The starting design is an antibody Fv that sits across the strands and an adjoining loop of its target, a bacterial cold shock domain-containing protein.

Target: MQNSRKTGAVKFFNATKGYGFIIDDDTKNDVFVHVSDLSDPRMKNTLRSGDFVTFEIKDGKKGIKAVNVKNH

Starting design: VH: QVQLQQSGPELVRPGVSVKISCKGSGYTYTNTWIHWVKQSHAESLEWIGVISLSNGETNYNQKFKDKATMTVDISSSTAYLELARLTSEDSAIYYCARLLSYGGILKYWGQGTLVTVSS VL: DIVMTQTPKFLLVSAGDKVTITCKASQSVDFMLTWYQQKPGQSPKLLIYYASNRGTGVPDRFTGSGYGTDFTFTISTVQAEDLAVYFCQQSDDVSVTFGGGTKVEIK

Predicted starting complex, target first:
């Protein structure tokens, strides 16, 4: 069971389309993030490329995504 | 360096079943689900279904529910596709694939397994 | 199931031509639209995901656009090595659906 908190940097976040990617510090892979999975919805307008974030991985049949995404 | 290695080509008679394998190797950058795709000719890709390498949970395209059975050996990270009561319509290349990211983005493809059903 | 209608089915072009391929979905897939290239004898290769994002190492001449039901894939200046079948693909909660493919040949 994978429930550990991970760290990464925002690759980009498109506020208009409501999605972006986080570069996972451990794997160096891009991890999808949807605006609904930001812990604070106001982050959609303030996230910038390179911002440090923490998150959890959800692994489902549609793929891997970041959930509970927080600044710092 | 995610790799999916499929079993070799199969030449079989009508009415027989065949079981093909897909073994994952390398570091897992993607989710734990293996997709199966049928290609009966150059312009025909059909999704068969998906199976979890972690717990064996499946989701089938209804078109293939009576034809295909997906299984997994969790300890070896190997997925299997069994095709029953083969006819000439089952002659195809069968691919396994894994996702790049959320949204069904199939980045990592096996080399394909040619199944030929001789009349 | 969502039906993906891909046109045209065949293009015969000269090197340097612009290639345009379209996919229409029977219902909205938002931006969840993927384009693949399959060269003869090879497995499909990811080109474009989320309608407009190029995969790693994919040349700039390959672009995608669209949202909802209408999607376009373009090769701005086709090269001989682009001879392939191109597929669009959507994924929703219950299924994966491919377009019928477009065979591109270079004369």
């Amino acid at each position: 069971m994978q429930n550990s908190r991970k760290t990464g940097a925002v690759k980009f976040f498109n506020a208009t389309k409501g999605y972006g990617f986080i570069i996972d510090d451990d794997t160096k892979n891009d991890v999808f993030v949807h605006v609904s999975d930001l812990s604070d919805p106001r982050m959609k307008n303030t996230l910038r490329s390179g911002d440090f974030v923490t998150f959890e991985i959800k692994d489902g049949k549609k793929g891997i995504k970041a959930v509970n995404v927080k600044n710092h | 360096q995610v790799q999916l290695q499929q079993s070799g080509p199969e030449l079989v008679r009508p009415g027989v079943s065949v079981k093909i394998s897909c073994k994952g190797s390398g570091y897992t950058y993607t989710n734990t689900w293996i997709h199966w795709v049928k290609q009966s000719h150059a312009e025909s890709l059909e999704w068969i279904g998906v199976i979890s390498l972690s717990n064996g949970e499946t989701n089938y395209n209804q078109k293939f529910k009576d034809k295909a059975t997906m299984t997994v050996d969790i300890s070896s990270s190997t997925a299997y596709l069994e095709l029953a009561r083969l006819t000439s319509e089952d002659s195809a290349i069968y691919y396994c694939a894994r996702l790049l990211s959320y949204g069904g983005i199939l980045k990592y493809w096996g080399q394909g397994t040619l199944v030929t059903v001789s009349s | 199931d969502i039906v993906m209608t891909q046109t045209p089915k065949f293009l015969l072009v000269s090197a340097g031509d612009k290639v345009t391929i379209t996919c229409k979905a029977s219902q909205s897939v938002d931006f969840m639209l993927t384009w693949y290239q399959q060269k003869p004898g090879q497995s499909p290769k990811l080109l474009i995901y989320y309608a407009s994002n190029r995969g790693t190492g994919v040349p700039d001449r390959f672009t995608g656009s669209g949202y909802g039901t209408d999607f376009t894939f373009t090769i701005s200046t086709v090269q001989a090595e682009d001879l392939a079948v191109y597929f669009c693909q959507q994924s929703d909660d219950v299924s994966v659906t491919f377009g019928g493919g477009t065979k591109v040949e270079i004369k």

The light chain covers an aromatic patch formed by the target's Tyr19, Phe21 and Phe32. Heavy-chain CDR-H1 and CDR-H3 hold the target's Gly60–Gly63 loop and the strand after it. Numbering is sequential along each chain. All structures and binding effects here come from prediction, not measurement. Each mutant is compared with the reference, the best design so far.

The first mutant combines heavy-chain Tyr102→Gly and light-chain Tyr50→Trp. Tyr102 lies against target Phe32 and Lys62 through Lys65, while Tyr50 covers the aromatic patch. The pair is predicted to weaken binding, and no reliable pose emerges. Removing a ring that spans so much of the site is a plausible cause, though the bulkier tryptophan may contribute.

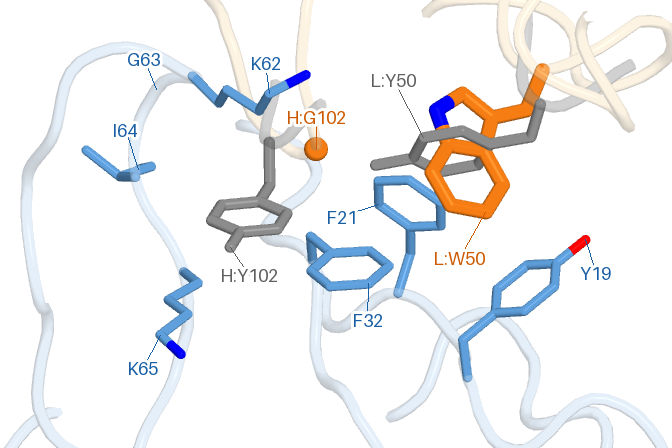
Heavy-chain Tyr102→Gly and light-chain Tyr50→Trp near target Tyr19, Phe21, Phe32 and Lys62, with old side chains gray, new ones orange and target residues blue. In every panel, a dashed line is a polar contact in that particular model; the text follows the consensus of the predictions, so the two can differ.

Next come heavy-chain Tyr29→Trp and Tyr102→Thr with light-chain Phe31→Met. Tyr29 touches target Asn29, Tyr102 spans Phe32 and the loop, and Phe31 meets Tyr19 and Phe32. Predicted binding weakens, and the pose is uncertain. Losing rings on both chains around target Phe32 may be costly.

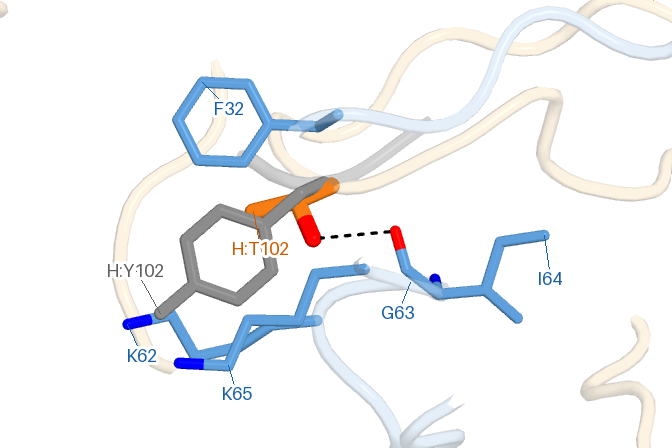
Heavy-chain Tyr102→Thr beside target Phe32 and Lys62 through Lys65.

Heavy-chain Trp33→Ser and Asn59→Ser accompany light-chain Tyr50→Leu. Trp33 rests on target Gly60 and Lys61, Asn59 grazes Lys61, and Tyr50 covers the patch. Predicted binding stays about level. Neither serine keeps a contact, but Leu50 still covers the patch and its backbone hydrogen-bonds to target Tyr19. New hydrogen bonds from heavy-chain Ser101 to target Ile64 and light-chain Asn53 to Tyr19 may offset the losses.

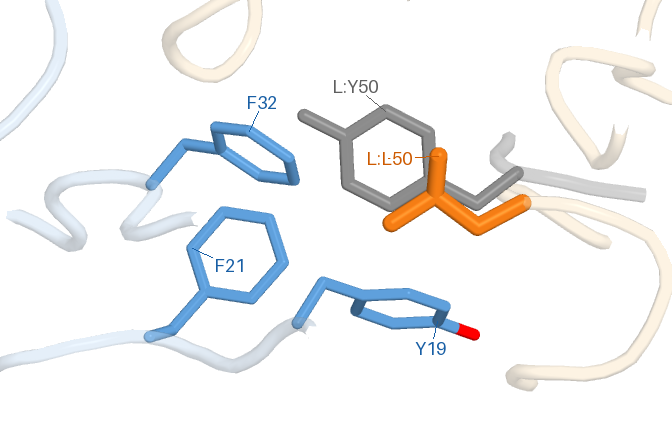
Light-chain Tyr50→Leu against target Tyr19, Phe21 and Phe32.

Heavy-chain Val50→Asp and Gly104→Ala follow. Val50 brushes target Lys61, and Gly104 shares a backbone hydrogen bond with Lys62. This mutant is predicted to weaken binding. Its placement is unresolved, but a partly buried charge or a less flexible CDR-H3 could be responsible.

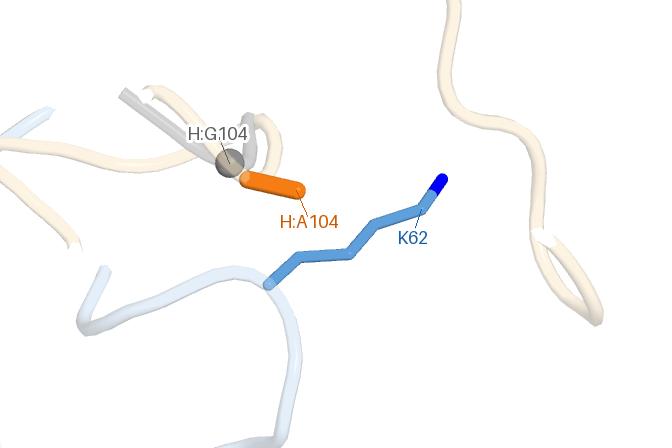
Heavy-chain Gly104→Ala beside target Lys62.

Light-chain Tyr50→Arg and Asp93→Ser replace the ring on the aromatic patch and a salt-bridge partner of target Lys62. Together they are predicted to weaken binding greatly. With no dependable pose, the explanation rests on chemistry: both swaps make the binder more positive opposite a lysine-rich surface.

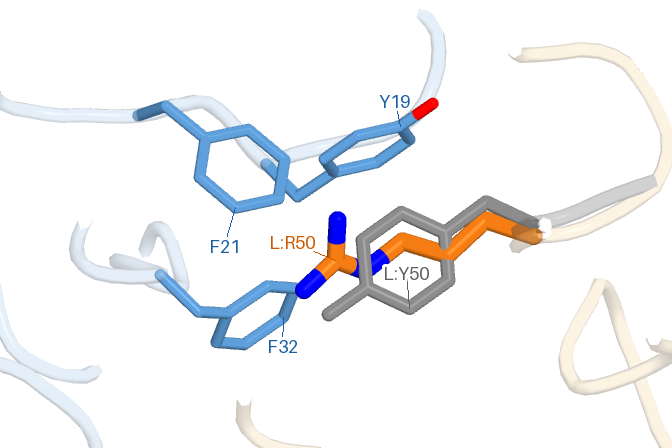
Light-chain Tyr50→Arg, laid onto the reference pose, near target Tyr19, Phe21 and Phe32.

Light-chain Tyr50→Arg returns at the patch, now with heavy-chain Gly103→Leu, where the glycine bonds backbone to backbone with target Lys62. Predicted binding again weakens sharply, and the pose is unsettled. The shared arginine is the natural suspect, although leucine could also crowd the loop.

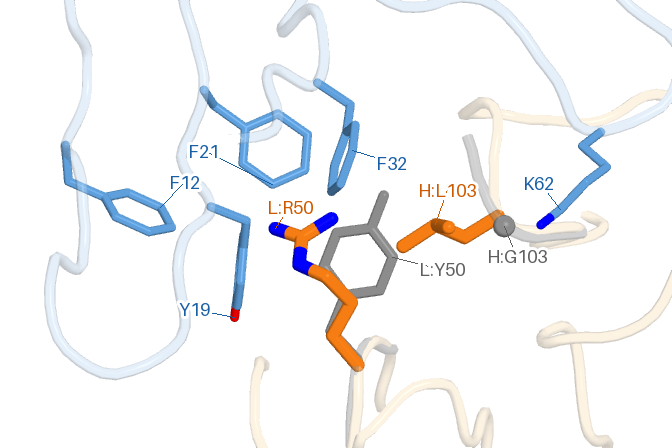
Light-chain Tyr50→Arg and heavy-chain Gly103→Leu, laid onto the reference pose, near target Tyr19, Phe21, Phe32 and Lys62.

Another mutant pairs heavy-chain Thr30→Ser, at a glancing contact with target Ile64, and Tyr102→His, at the ring between Phe32 and the loop. Little changes in predicted binding. Ser30 makes no lasting contact, while His102 keeps the tyrosine's partners except Lys65. A smaller ring apparently does much the same job.

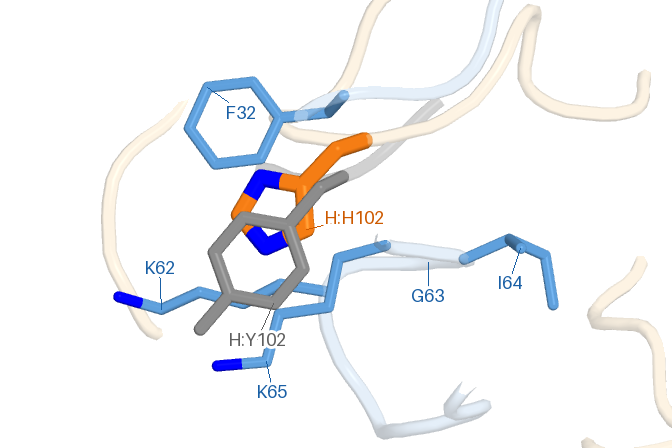
Heavy-chain Tyr102→His beside target Phe32 and Lys62 through Lys65.

Heavy-chain Tyr102→Trp alone enlarges that same ring. The swap is predicted to leave binding about unchanged. Trp102 retains target Phe32, Lys62, Gly63 and Lys65 but loses Ile64, and heavy-chain Asn31 gains a hydrogen bond to target Asp59. Having a ring here seems to matter more than its size.

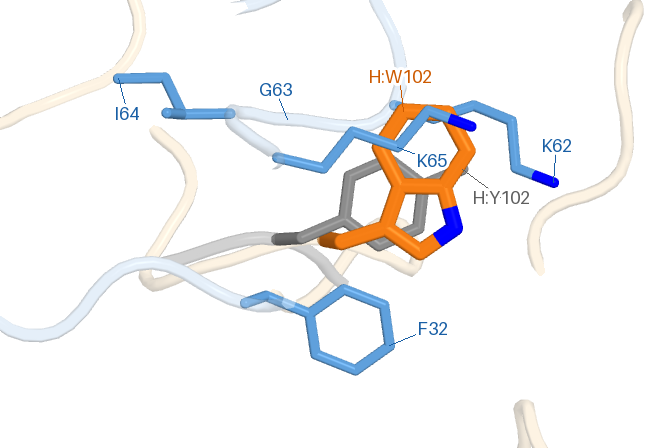
Heavy-chain Tyr102→Trp beside target Phe32 and Lys62 through Lys65.

Heavy-chain Tyr27→Lys changes a residue with no regular target contact, and Gly104→Arg changes a backbone partner of target Lys62. The combination is predicted to weaken binding. Lys27 stays off the target, while Arg104 keeps the backbone bond and lies against Lys62. Heavy-chain Tyr29 loses target Asn29, and Tyr102 loses Gly63. Since the bond survives, charge repulsion or altered loop shape is a likelier cause.

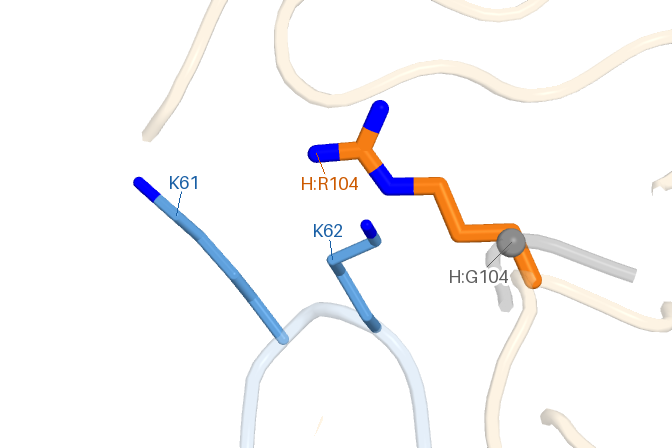
Heavy-chain Gly104→Arg near target Lys61 and Lys62.

Heavy-chain Leu99→Pro and light-chain Asp92→Arg both border target Lys62, which the leucine presses against and the aspartate only skims. Weaker binding is predicted, without a trustworthy pose. Proline may distort CDR-H3, and arginine may repel the lysine.

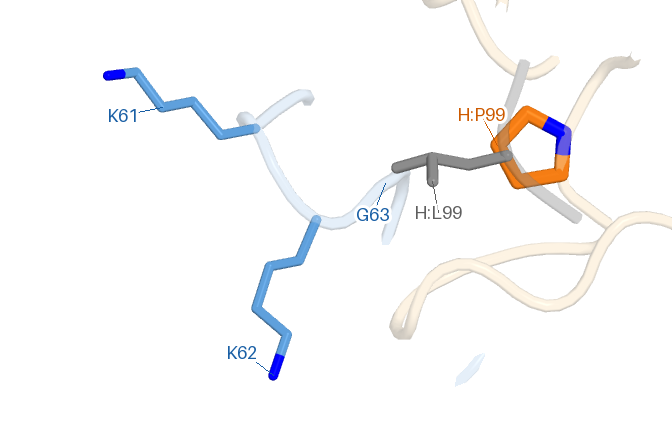
Heavy-chain Leu99→Pro near target Lys61, Lys62 and Gly63.

Heavy-chain Asn31→Tyr and Trp33→Arg come with light-chain Asn53→Phe. Asn31 hydrogen-bonds to the backbone of target Gly60 and touches Gly63 and Ile64. Trp33 rests on Gly60 and Lys61, and Asn53 grazes Phe12 and Tyr19. The set is predicted to weaken binding and leaves the pose in doubt. Serine at 33 was tolerated earlier, so a positive charge beside target Lys61 is more suspect than the missing ring, though the other swaps may contribute.

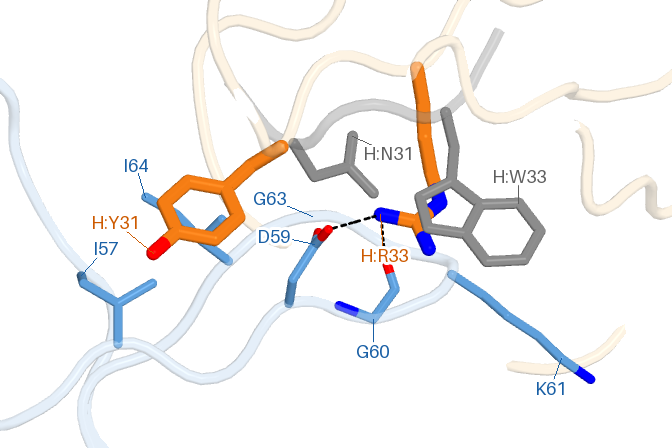
Heavy-chain Trp33→Arg and Asn31→Tyr near target Asp59, Gly60, Lys61 and Ile64.

Heavy-chain Thr32→His changes a residue that only just reaches target Asp59. It is predicted to strengthen binding, and this mutant becomes the reference. His32 hydrogen-bonds to Asp59, as does neighbouring Trp33. Heavy-chain Thr30 settles against target Ile64, while Asn31 loses Ile64 and Leu99 loses Lys62. The longer hydrogen-bond donor probably closes the gap to the carboxylate.

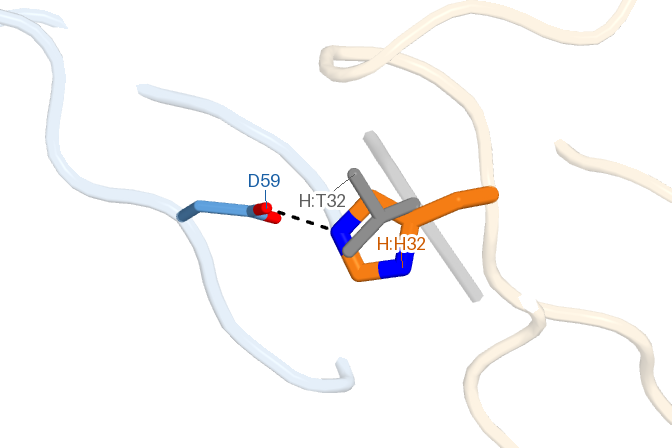
Heavy-chain Thr32→His beside target Asp59.

On that background come light-chain Ser52→Asp, Asp92→Tyr and Val94→Glu. Ser52 hydrogen-bonds to target Lys17, while Asp92 and Val94 lightly touch Lys62 and Lys61, respectively. Predicted binding strengthens, and all three swaps enter the reference. Asp52 forms a salt bridge with Lys17, the Tyr92 backbone hydrogen-bonds to Lys62, and Glu94 has no persistent partner. Heavy-chain Glu57 reaches target Lys61, while Gly104 loses its backbone bond. The salt bridge is an appealing explanation, but the credit cannot be separated.

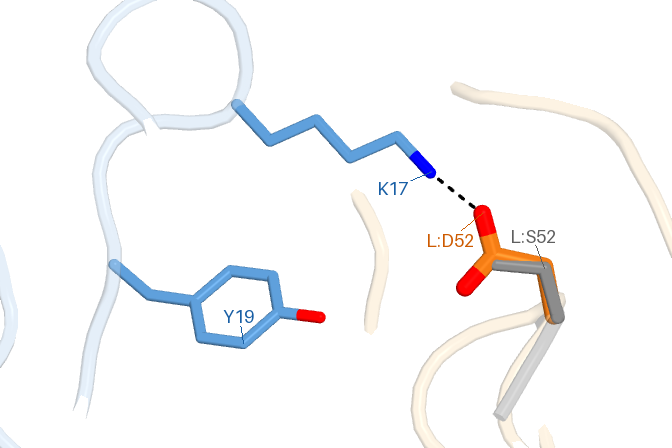
Light-chain Ser52→Asp near target Lys17 and Tyr19.

Heavy-chain Asn55→Ser, at a position clear of the target, is paired with light-chain Asn53→Leu, where the asparagine now hydrogen-bonds to target Tyr19. The pair is predicted to strengthen binding and is carried into the reference. Ser55 remains out of contact, and Leu53 lies against Tyr19. Nonpolar contact may serve better than an exposed hydrogen bond, although the earlier mutant containing Phe53 cautions that not every hydrophobic residue need help.

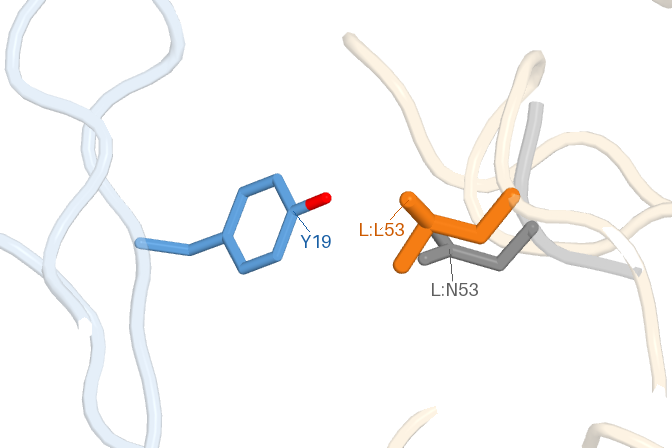
Light-chain Asn53→Leu against target Tyr19.

Heavy-chain Asn31→Ser and His32→Arg replace an asparagine that has by now disengaged and the histidine bonded to target Asp59. They are predicted to weaken binding, so the reference stands. Ser31 hydrogen-bonds to Asp59, but Arg32 hardly reaches it and Trp33 loses its bond there. Light-chain Phe31 also loses target His34. Geometry seems to count for more here than opposite charge.

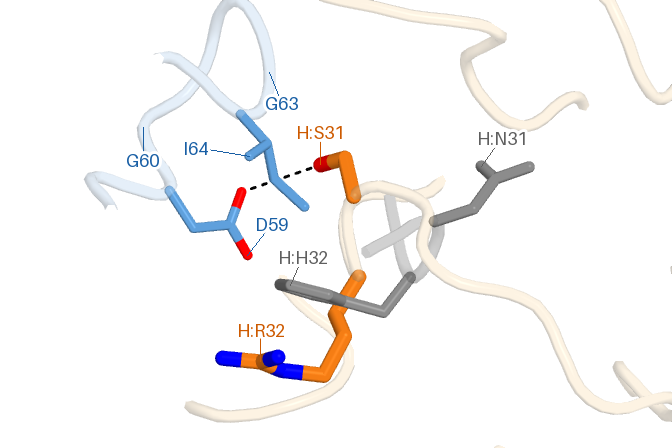
Heavy-chain Asn31→Ser and His32→Arg near target Asp59, Gly60 and Ile64.

The best design overall carries heavy-chain Thr32→His and Asn55→Ser with light-chain Ser52→Asp, Asn53→Leu, Asp92→Tyr and Val94→Glu. It is predicted to bind far more strongly than the start, with moderate confidence in the modelled interface.

Final design: VH: QVQLQQSGPELVRPGVSVKISCKGSGYTYTNHWIHWVKQSHAESLEWIGVISLSSGETNYNQKFKDKATMTVDISSSTAYLELARLTSEDSAIYYCARLLSYGGILKYWGQGTLVTVSS VL: DIVMTQTPKFLLVSAGDKVTITCKASQSVDFMLTWYQQKPGQSPKLLIYYADLRGTGVPDRFTGSGYGTDFTFTISTVQAEDLAVYFCQQSYDESVTFGGGTKVEIK

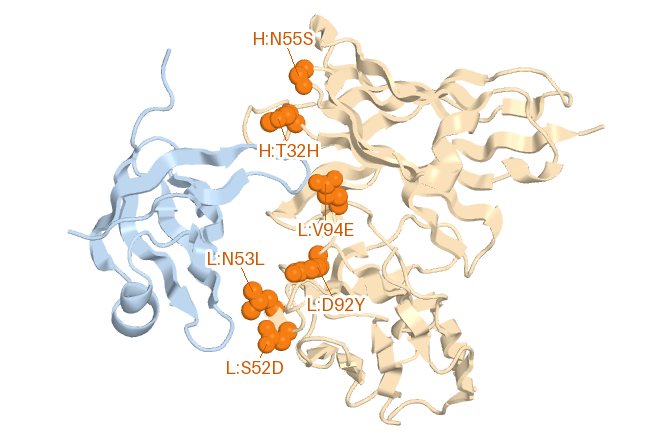
The whole final complex, with the target pale blue, the binder pale orange and side chains that differ from the start as orange spheres.

Against this target, the predictions favor covering Tyr19, Phe21 and Phe32 with uncharged, largely nonpolar side chains: light-chain Phe31, tyrosine or perhaps leucine at 50, and Leu53. They favor a ring at heavy-chain 102, between target Phe32 and the loop, and well-placed hydrogen-bond donors for target Asp59, supplied by heavy-chain His32 and Trp33. Heavy-chain Gly103 and light-chain Tyr92 hold target Lys62 through their backbones, while acidic light-chain Asp52 and heavy-chain Glu57 pair with target Lys17 and Lys61.

The predictions disfavor arginine on the aromatic patch or beside the lysines, a small side chain at heavy-chain 102, and replacing heavy-chain Leu99, Gly103 or Gly104. These warnings all come from combined swaps, so the best-isolated gain remains histidine at heavy-chain 32.